Interviewer: We start with a nanobody and its target, an archaeal DUF4258 domain-containing protein.

Target sequence: MIIVVIISEHAKEQLVKSGITENEVIEAIKNCEIIFEEIDPRFGTKKYSKLPLGTKSLIVVWFINKNNEEEVITAYWRRNRKWEK

Starting nanobody: QVQLVESGGGSVQAGGSLRLSCAASGSVERIKIFGWFRQAPGKEREGVAALNLLIDIPYYADSVKGRFTVSLDNAKNTVYLQMNSLKPEDTALYYCAAALKSTSGQLNPDVYDYWGQGTQVTVSA

Predicted structure:
């Protein structure tokens, strides 16, 4: 099954600068839990997915675009809270 | 059960700074959002700042953006509100609050489950 995640060229450049691979972003969106959602006038429902990676987690922010595709807004590293395992 | 205890309130002249603390205890692992609220005499309680712990994103009321900063000391389970460039209209009783569910409207008091007793901040002209 081919899974399509839209990442703009600008977003790809920012991911590299932040030490984030495209595979990690795709993994977060496809296989990880959405931990938070909020309504945004620009994107509709912004979705926050978390990929745990040891003592830190990758947070990927994405939405469903007009073509019904998963599209990345941004991603960033977060140090896990003490109670997260 | 979650208990919240605020401290750090006091009196300060306009332009001054204060740092409020909110120590959380009990089932702190259940907390998803910390919030700071304030209520001045004759006014409704209003959201000031919040920190969504799941996504590590702060939220601020327009009236305090650029002057107030919310942060967390994860080791101490203590959330802070750094208040700079204080104005007389910042005078209020400041409350810490915790929400056990991650929902939108982080500055809406209705989404919060636990509340502290409040700490007074008084800013004189």
């Amino acid at each position: 099954m081919i899974i399509v995640v839209i990442i703009s060229e600008h977003a790809k450049e920012q991911l590299v600068k932040s030490g984030i691979t495209e595979n990690e972003v795709i993994e977060a969106i496809k296989n990880c839990e959405i931990i938070f959602e909020e309504i945004d006038p620009r994107f509709g429902t912004k979705k926050y997915s978390k990929l745990p990676l040891g003592t830190k987690s990758l947070i990927v922010v994405w939405f469903i675009n007009k073509n019904n595709e998963e599209e990345v807004i941004t991603a960033y590293w977060r140090r896990n809270r003490k109670w997260e395992k | 059960q979650v208990q919240l205890v605020e401290s750090g309130g006091g009196s300060v002249q306009a332009g001054g700074s204060l740092r409020l603390s909110c120590a959380a205890s009990g089932s702190v692992e259940r907390i998803k959002i910390f919030g700071w609220f304030r209520q001045a005499p004759g006014k409704e309680r209003e959201g000031v700042a919040a920190l969504n712990l799941l996504i590590d994103i702060p939220y601020y009321a327009d009236s305090v953006k650029g002057r107030f900063t919310v942060s967390l000391d994860n080791a101490k389970n203590t959330v802070y509100l750094q208040m700079n460039s204080l104005k007389p209209e910042d005078t209020a009783l400041y409350y810490c609050a915790a929400a056990l569910k991650s929902t939108s409207g982080q500055l809406n008091p209705d989404v919060y489950d636990y509340w502290g007793q409040g700490t007074q901040v008084t800013v004189s002209a």

How does it sit?

Designer: Mostly on its CDR2 loop. Numbering each chain sequentially, binder residues 53 to 55 make backbone hydrogen bonds to target Arg81, Arg78 and Tyr76. Binder Ile55 packs on the target's strand residues Phe36 and Tyr48, Asp56 pairs with target Arg81, and Tyr59 hydrogen-bonds to target Glu38. In CDR1, Glu29 rests on the target's loop residue Trp83. Every structure and outcome here is a computed prediction, not a laboratory measurement.

Interviewer: The first trial changes binder asparagine 52 to arginine, leucine 53 to asparagine, tyrosine 59 to glycine and serine 102 to asparagine. Leu53 and Tyr59 bond to target Arg81 and Glu38; Asn52 and CDR3's Ser102 graze Phe36.

Designer: It ranks far worse, with no reliable placement on the target. Disturbing CDR2 in three places may be too much, but no single substitution can be blamed.

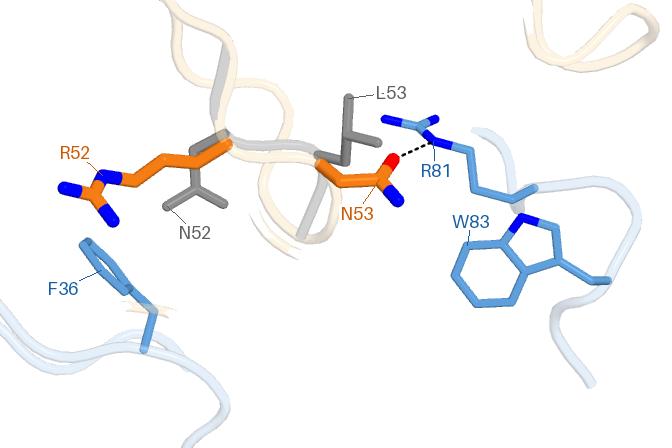
Binder leucine 53 to asparagine and asparagine 52 to arginine, old side chains gray and new orange, with target Phe36, Arg81 and Trp83 blue. These views use one predicted model apiece and draw its polar contacts as dashes; the text follows the consensus of the predictions, so the two can differ.

Interviewer: What about leucine 54 to valine with glutamine 106 to tyrosine? Leu54's backbone bonds to target Arg78, while Gln106 brushes Phe36 and Glu38.

Designer: The pair ranks worse. Val54 keeps the bond and adds packing on target Ile35, and Tyr106 stays peripheral, so the contacts don't explain the drop.

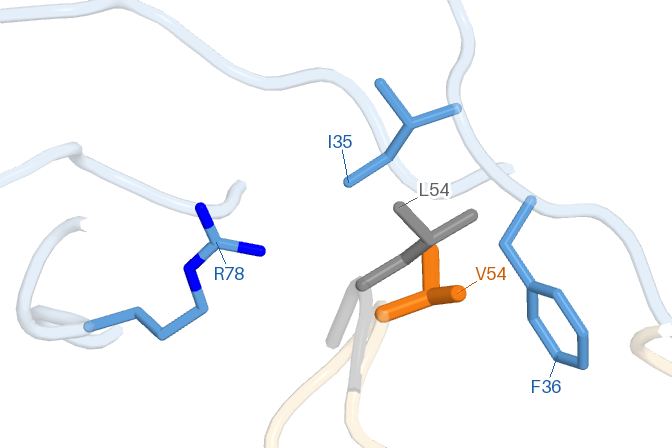
Leucine 54 to valine, with target Ile35, Phe36 and Arg78.

Interviewer: And threonine 103 to arginine, where CDR3 skims target Phe36?

Designer: The ranking is about the same. Arginine also just skims the ring, suggesting this side chain contributes little.

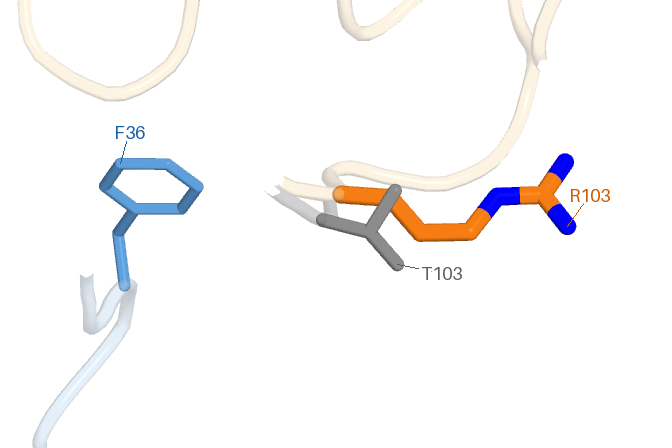
Threonine 103 to arginine, with target Phe36.

Interviewer: Next is aspartate 56 to glutamate. Asp56 lies against target Arg78 and forms a salt bridge with Arg81.

Designer: Little changes in the ranking. The longer acid keeps both contacts, so either length seems to fit. Binder Asn74 also gains a hydrogen bond to Arg81.

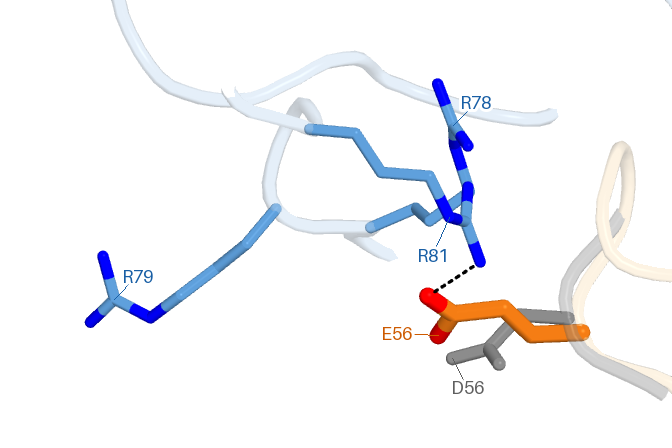
Aspartate 56 to glutamate, with target Arg78 and Arg81.

Interviewer: Now leucine 53 to glutamate and isoleucine 55 to leucine. Their backbones bond to target Arg81 and Tyr76, and Ile55 sits against Phe36 and Tyr48.

Designer: This ranks worse. Glu53 forms salt bridges with target Arg78 and Arg81, and Leu55 adds Ile35 to its contacts, but binder Tyr59 loses its bond to Glu38. That loss, or the altered branching at 55, may outweigh the gains.

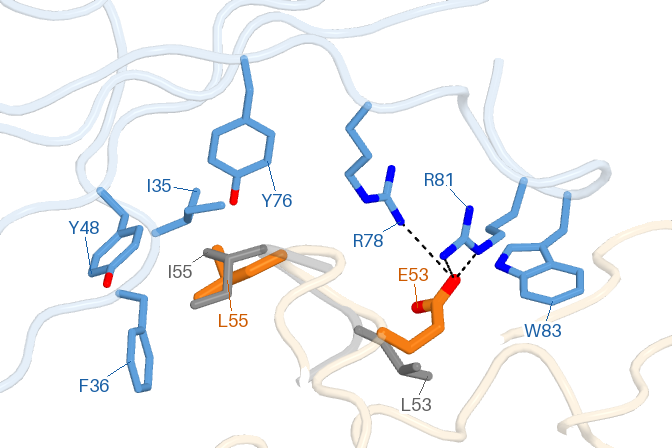
Isoleucine 55 to leucine and leucine 53 to glutamate, with target Phe36, Tyr48, Arg78 and Arg81.

Interviewer: Take glutamate 29 to arginine, tyrosine 59 to methionine, serine 102 to valine and threonine 103 to tyrosine. The first two touch target Trp83 and Glu38; the others graze Phe36.

Designer: Together they rank worse. Arg29 stays on Trp83, Val102 packs on Phe36, and CDR2 gains contacts with target Arg78 and Tyr76. Neither Met59 nor Tyr103 holds a contact, and the missing Glu38 bond is a plausible cost.

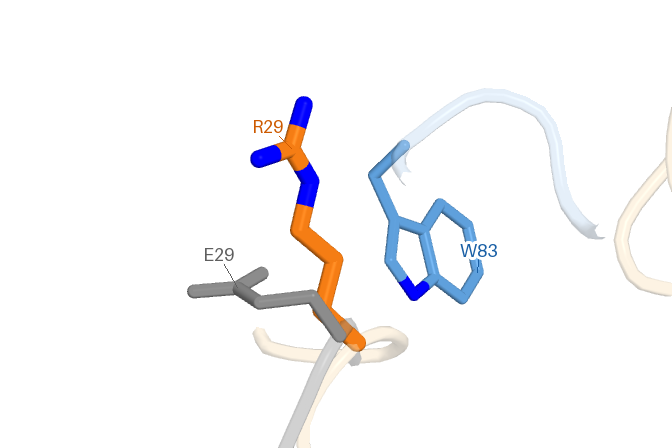
Glutamate 29 to arginine, with target Trp83.

Interviewer: How about serine 104 to glutamate and glycine 105 to proline? Ser104 lightly touches target Phe36, and Gly105 has no steady partner.

Designer: It ranks roughly level. Glu104 packs on target Glu38 and bonds to Ile39's backbone, but putting two acids together may cancel the benefit. Pro105 stays out of contact.

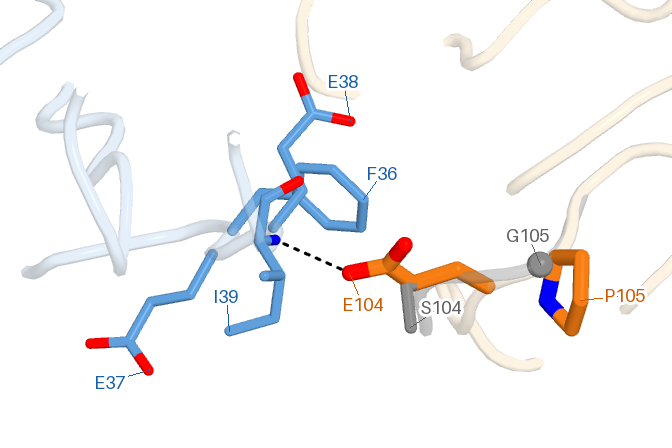
Serine 104 to glutamate and glycine 105 to proline, with target Glu38 and Ile39.

Interviewer: Then aspartate 56 to isoleucine, at the salt bridge to target Arg81, and serine 104 to asparagine, beside Phe36?

Designer: The rank hardly moves. Ile56 loses the bridge but still lies on target Arg78, while Asn104 bonds to Glu37's backbone and packs on Glu38. Either the bridge is dispensable or the gains offset it.

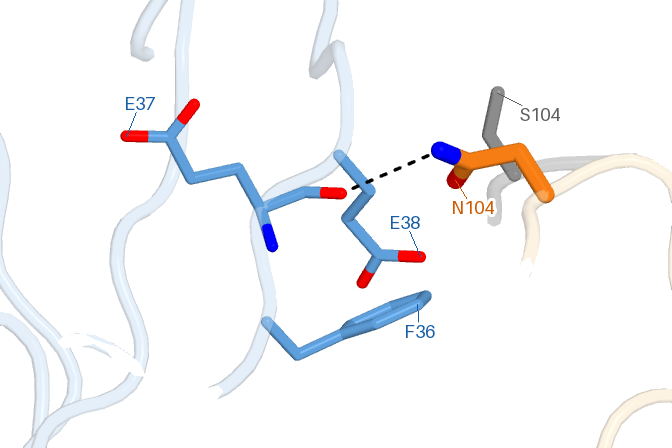
Serine 104 to asparagine, with target Phe36, Glu37 and Glu38.

Interviewer: Tyrosine 59 to phenylalanine removes just the hydroxyl from the residue bonding to target Glu38. What happens?

Designer: It ranks worse. The ring now only brushes Glu38. This isolated substitution suggests the hydroxyl's hydrogen bond to the carboxylate matters.

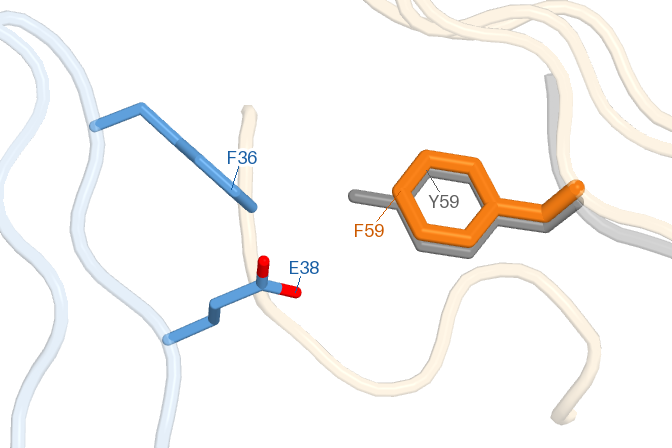
Tyrosine 59 to phenylalanine, with target Phe36 and Glu38.

Interviewer: And threonine 103 to valine, at the edge of target Phe36?

Designer: No real change in rank. The contact remains marginal, as with arginine, so polarity here seems unimportant.

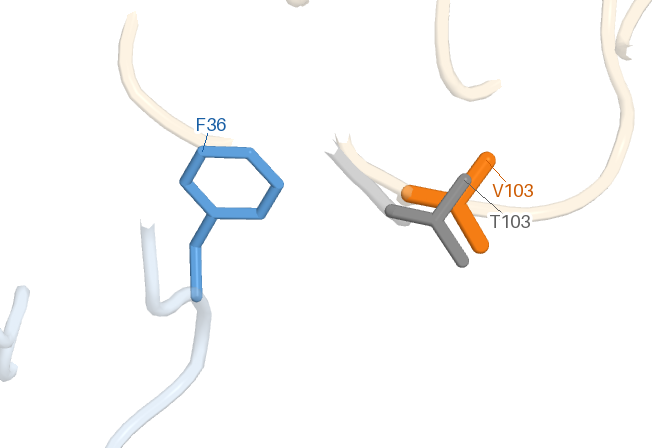
Threonine 103 to valine, with target Phe36.

Interviewer: Next come leucine 53 to methionine, leucine 54 to arginine, isoleucine 55 to valine and serine 102 to aspartate. The first three bond to target Arg81, Arg78 and Tyr76; Ser102 grazes Ile35 and Phe36.

Designer: That ranks far worse, and the prediction finds no convincing arrangement. Arg54 might repel the target's arginines, and valine might underfill the aromatic patch, but these effects can't be separated.

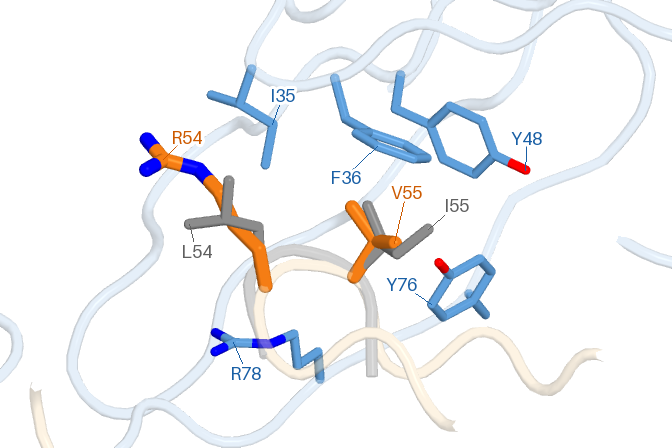
Isoleucine 55 to valine and leucine 54 to arginine, with target Phe36, Tyr48 and Arg78.

Interviewer: Consider valine 28 to phenylalanine, aspartate 56 to glutamine, isoleucine 57 to phenylalanine and serine 102 to methionine. Asp56 pairs with target Arg81; the others lightly touch Trp83, Tyr76 and Phe36, respectively.

Designer: The set ranks worse, so the starting design remains the running best. The three larger hydrophobic residues pack on those rings, and Gln56 bonds to target Arg79's backbone. However, Arg81 loses both the salt bridge and its bond to binder Leu53. Perhaps the added bulk shifts CDR2.

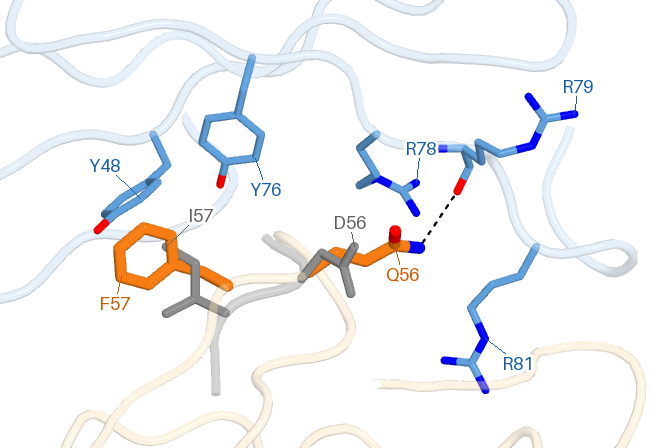
Aspartate 56 to glutamine and isoleucine 57 to phenylalanine, with target Tyr76, Arg79 and Arg81.

Interviewer: What of glutamate 29 to arginine alone, against target Trp83?

Designer: It ranks better and becomes the running best. Arg29 still packs on Trp83, while target Arg78 gains a backbone bond from binder Leu53 and a salt bridge with Asp56. Arginine's flat, positive end suits an aromatic face and may help seat CDR2. Its earlier companions apparently masked the benefit.

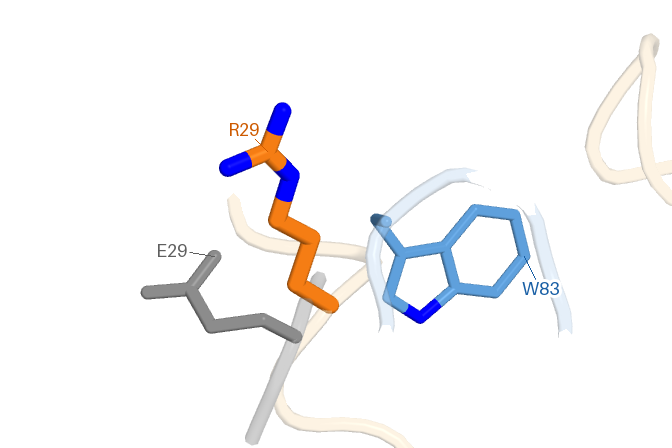
Glutamate 29 to arginine, with target Trp83.

Interviewer: On that design, what about serine 102 to alanine and proline 109 to lysine? Ser102 skims target Phe36; Pro109 has no steady contact.

Designer: The result ranks better, and both carry forward. Ala102 packs on Phe36, plausibly because a small nonpolar group fits against the ring. Lys109 makes no lasting contact, though it could affect the loop's shape.

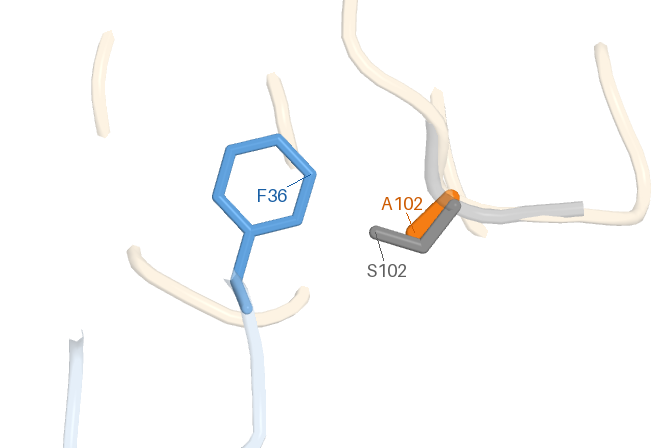
Serine 102 to alanine, with target Phe36.

Interviewer: Now isoleucine 55 to valine, alanine 102 to tyrosine, serine 104 to threonine and asparagine 108 to serine. Here Ile55 packs on target Ile35, Phe36 and Tyr48, Ala102 on Phe36, and Ser104 on Glu38. Asn108 sits clear.

Designer: This ranks far worse than the running best. Val55 loses Ile35, although binder Leu54 picks it up. Tyr102 leaves Phe36, Thr104 merely brushes target Glu37, and Ser108 stays clear. The combined loss of packing probably hurts.

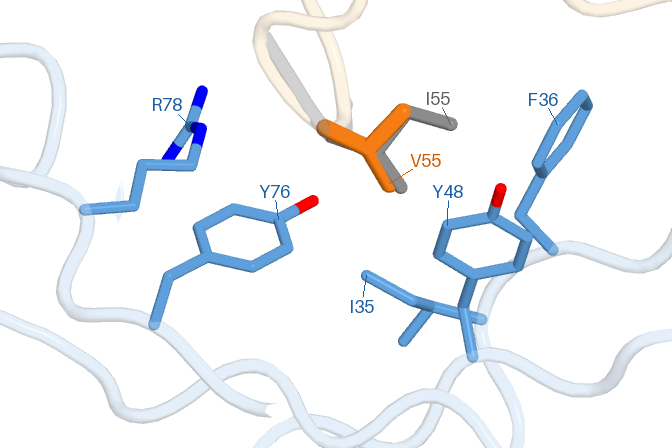
Isoleucine 55 to valine, with target Ile35, Phe36 and Tyr48.

Interviewer: And isoleucine 55 to phenylalanine alone, against that same hydrophobic patch?

Designer: Far worse in rank, with no dependable bound structure. The ring is probably too bulky to fit while the backbone bonds to target Tyr76.

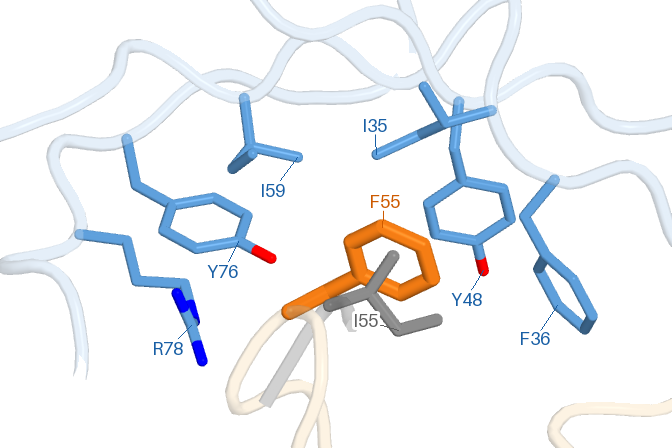
Isoleucine 55 to phenylalanine, with target Ile35, Phe36, Tyr48 and Tyr76.

Interviewer: In CDR3, take lysine 101 to proline, glycine 105 to proline, glutamine 106 to valine and aspartate 113 to asparagine. Only Gln106 touches the target, lightly, at Phe36 and Glu38.

Designer: They rank better, and all four are kept. Val106 packs on Phe36, and binder Ser104 adds packing there and a bond to target Glu37's backbone. The other three make no steady contact. The prolines may stiffen the loop, but no substitution earns sole credit.

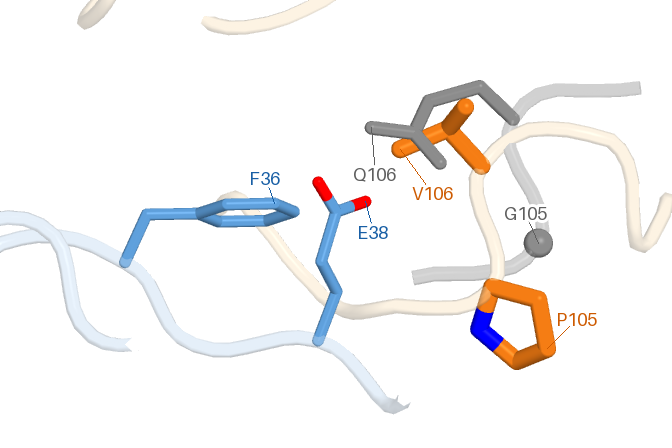
Glutamine 106 to valine and glycine 105 to proline, with target Phe36 and Glu38.

Interviewer: Which design is best overall?

Designer: That last one, carrying Arg29, Pro101, Ala102, Pro105, Val106, Lys109 and Asn113. It ranks far better than the start, with a confidently predicted interface.

Final nanobody: QVQLVESGGGSVQAGGSLRLSCAASGSVRRIKIFGWFRQAPGKEREGVAALNLLIDIPYYADSVKGRFTVSLDNAKNTVYLQMNSLKPEDTALYYCAAALPATSPVLNKDVYNYWGQGTQVTVSA

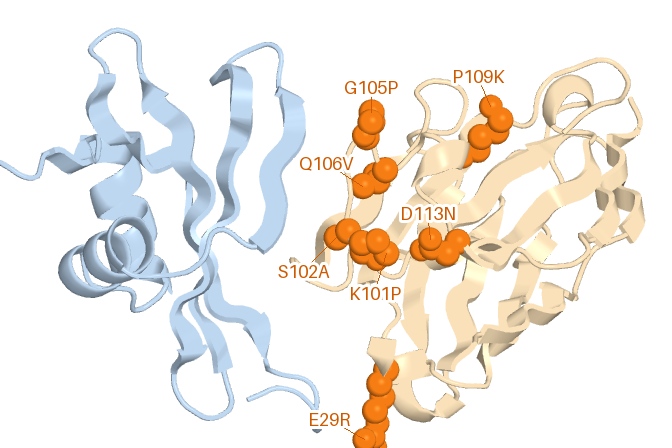
The whole final complex, target pale blue and binder pale orange, with side chains that differ from the start as orange spheres.

Interviewer: So what does this target want from a binder?

Designer: The predictions favor an intact CDR2, with Leu53 and Leu54 making backbone bonds to the target's arginines, Ile55 filling the patch at Ile35, Phe36 and Tyr48, and Tyr59 offering its hydroxyl to Glu38. An acid at binder position 56 suits target Arg78 and Arg81, though it may not be essential. They also favor Arg29 against target Trp83, and compact Ala102, Ser104 and Val106 around Phe36. Position 103 tolerates arginine or valine. Avoid an aromatic ring at 55 or losing the hydroxyl at 59, and be wary of bulk at 102 or added contacts that come at the cost of CDR2's hydrogen bonds.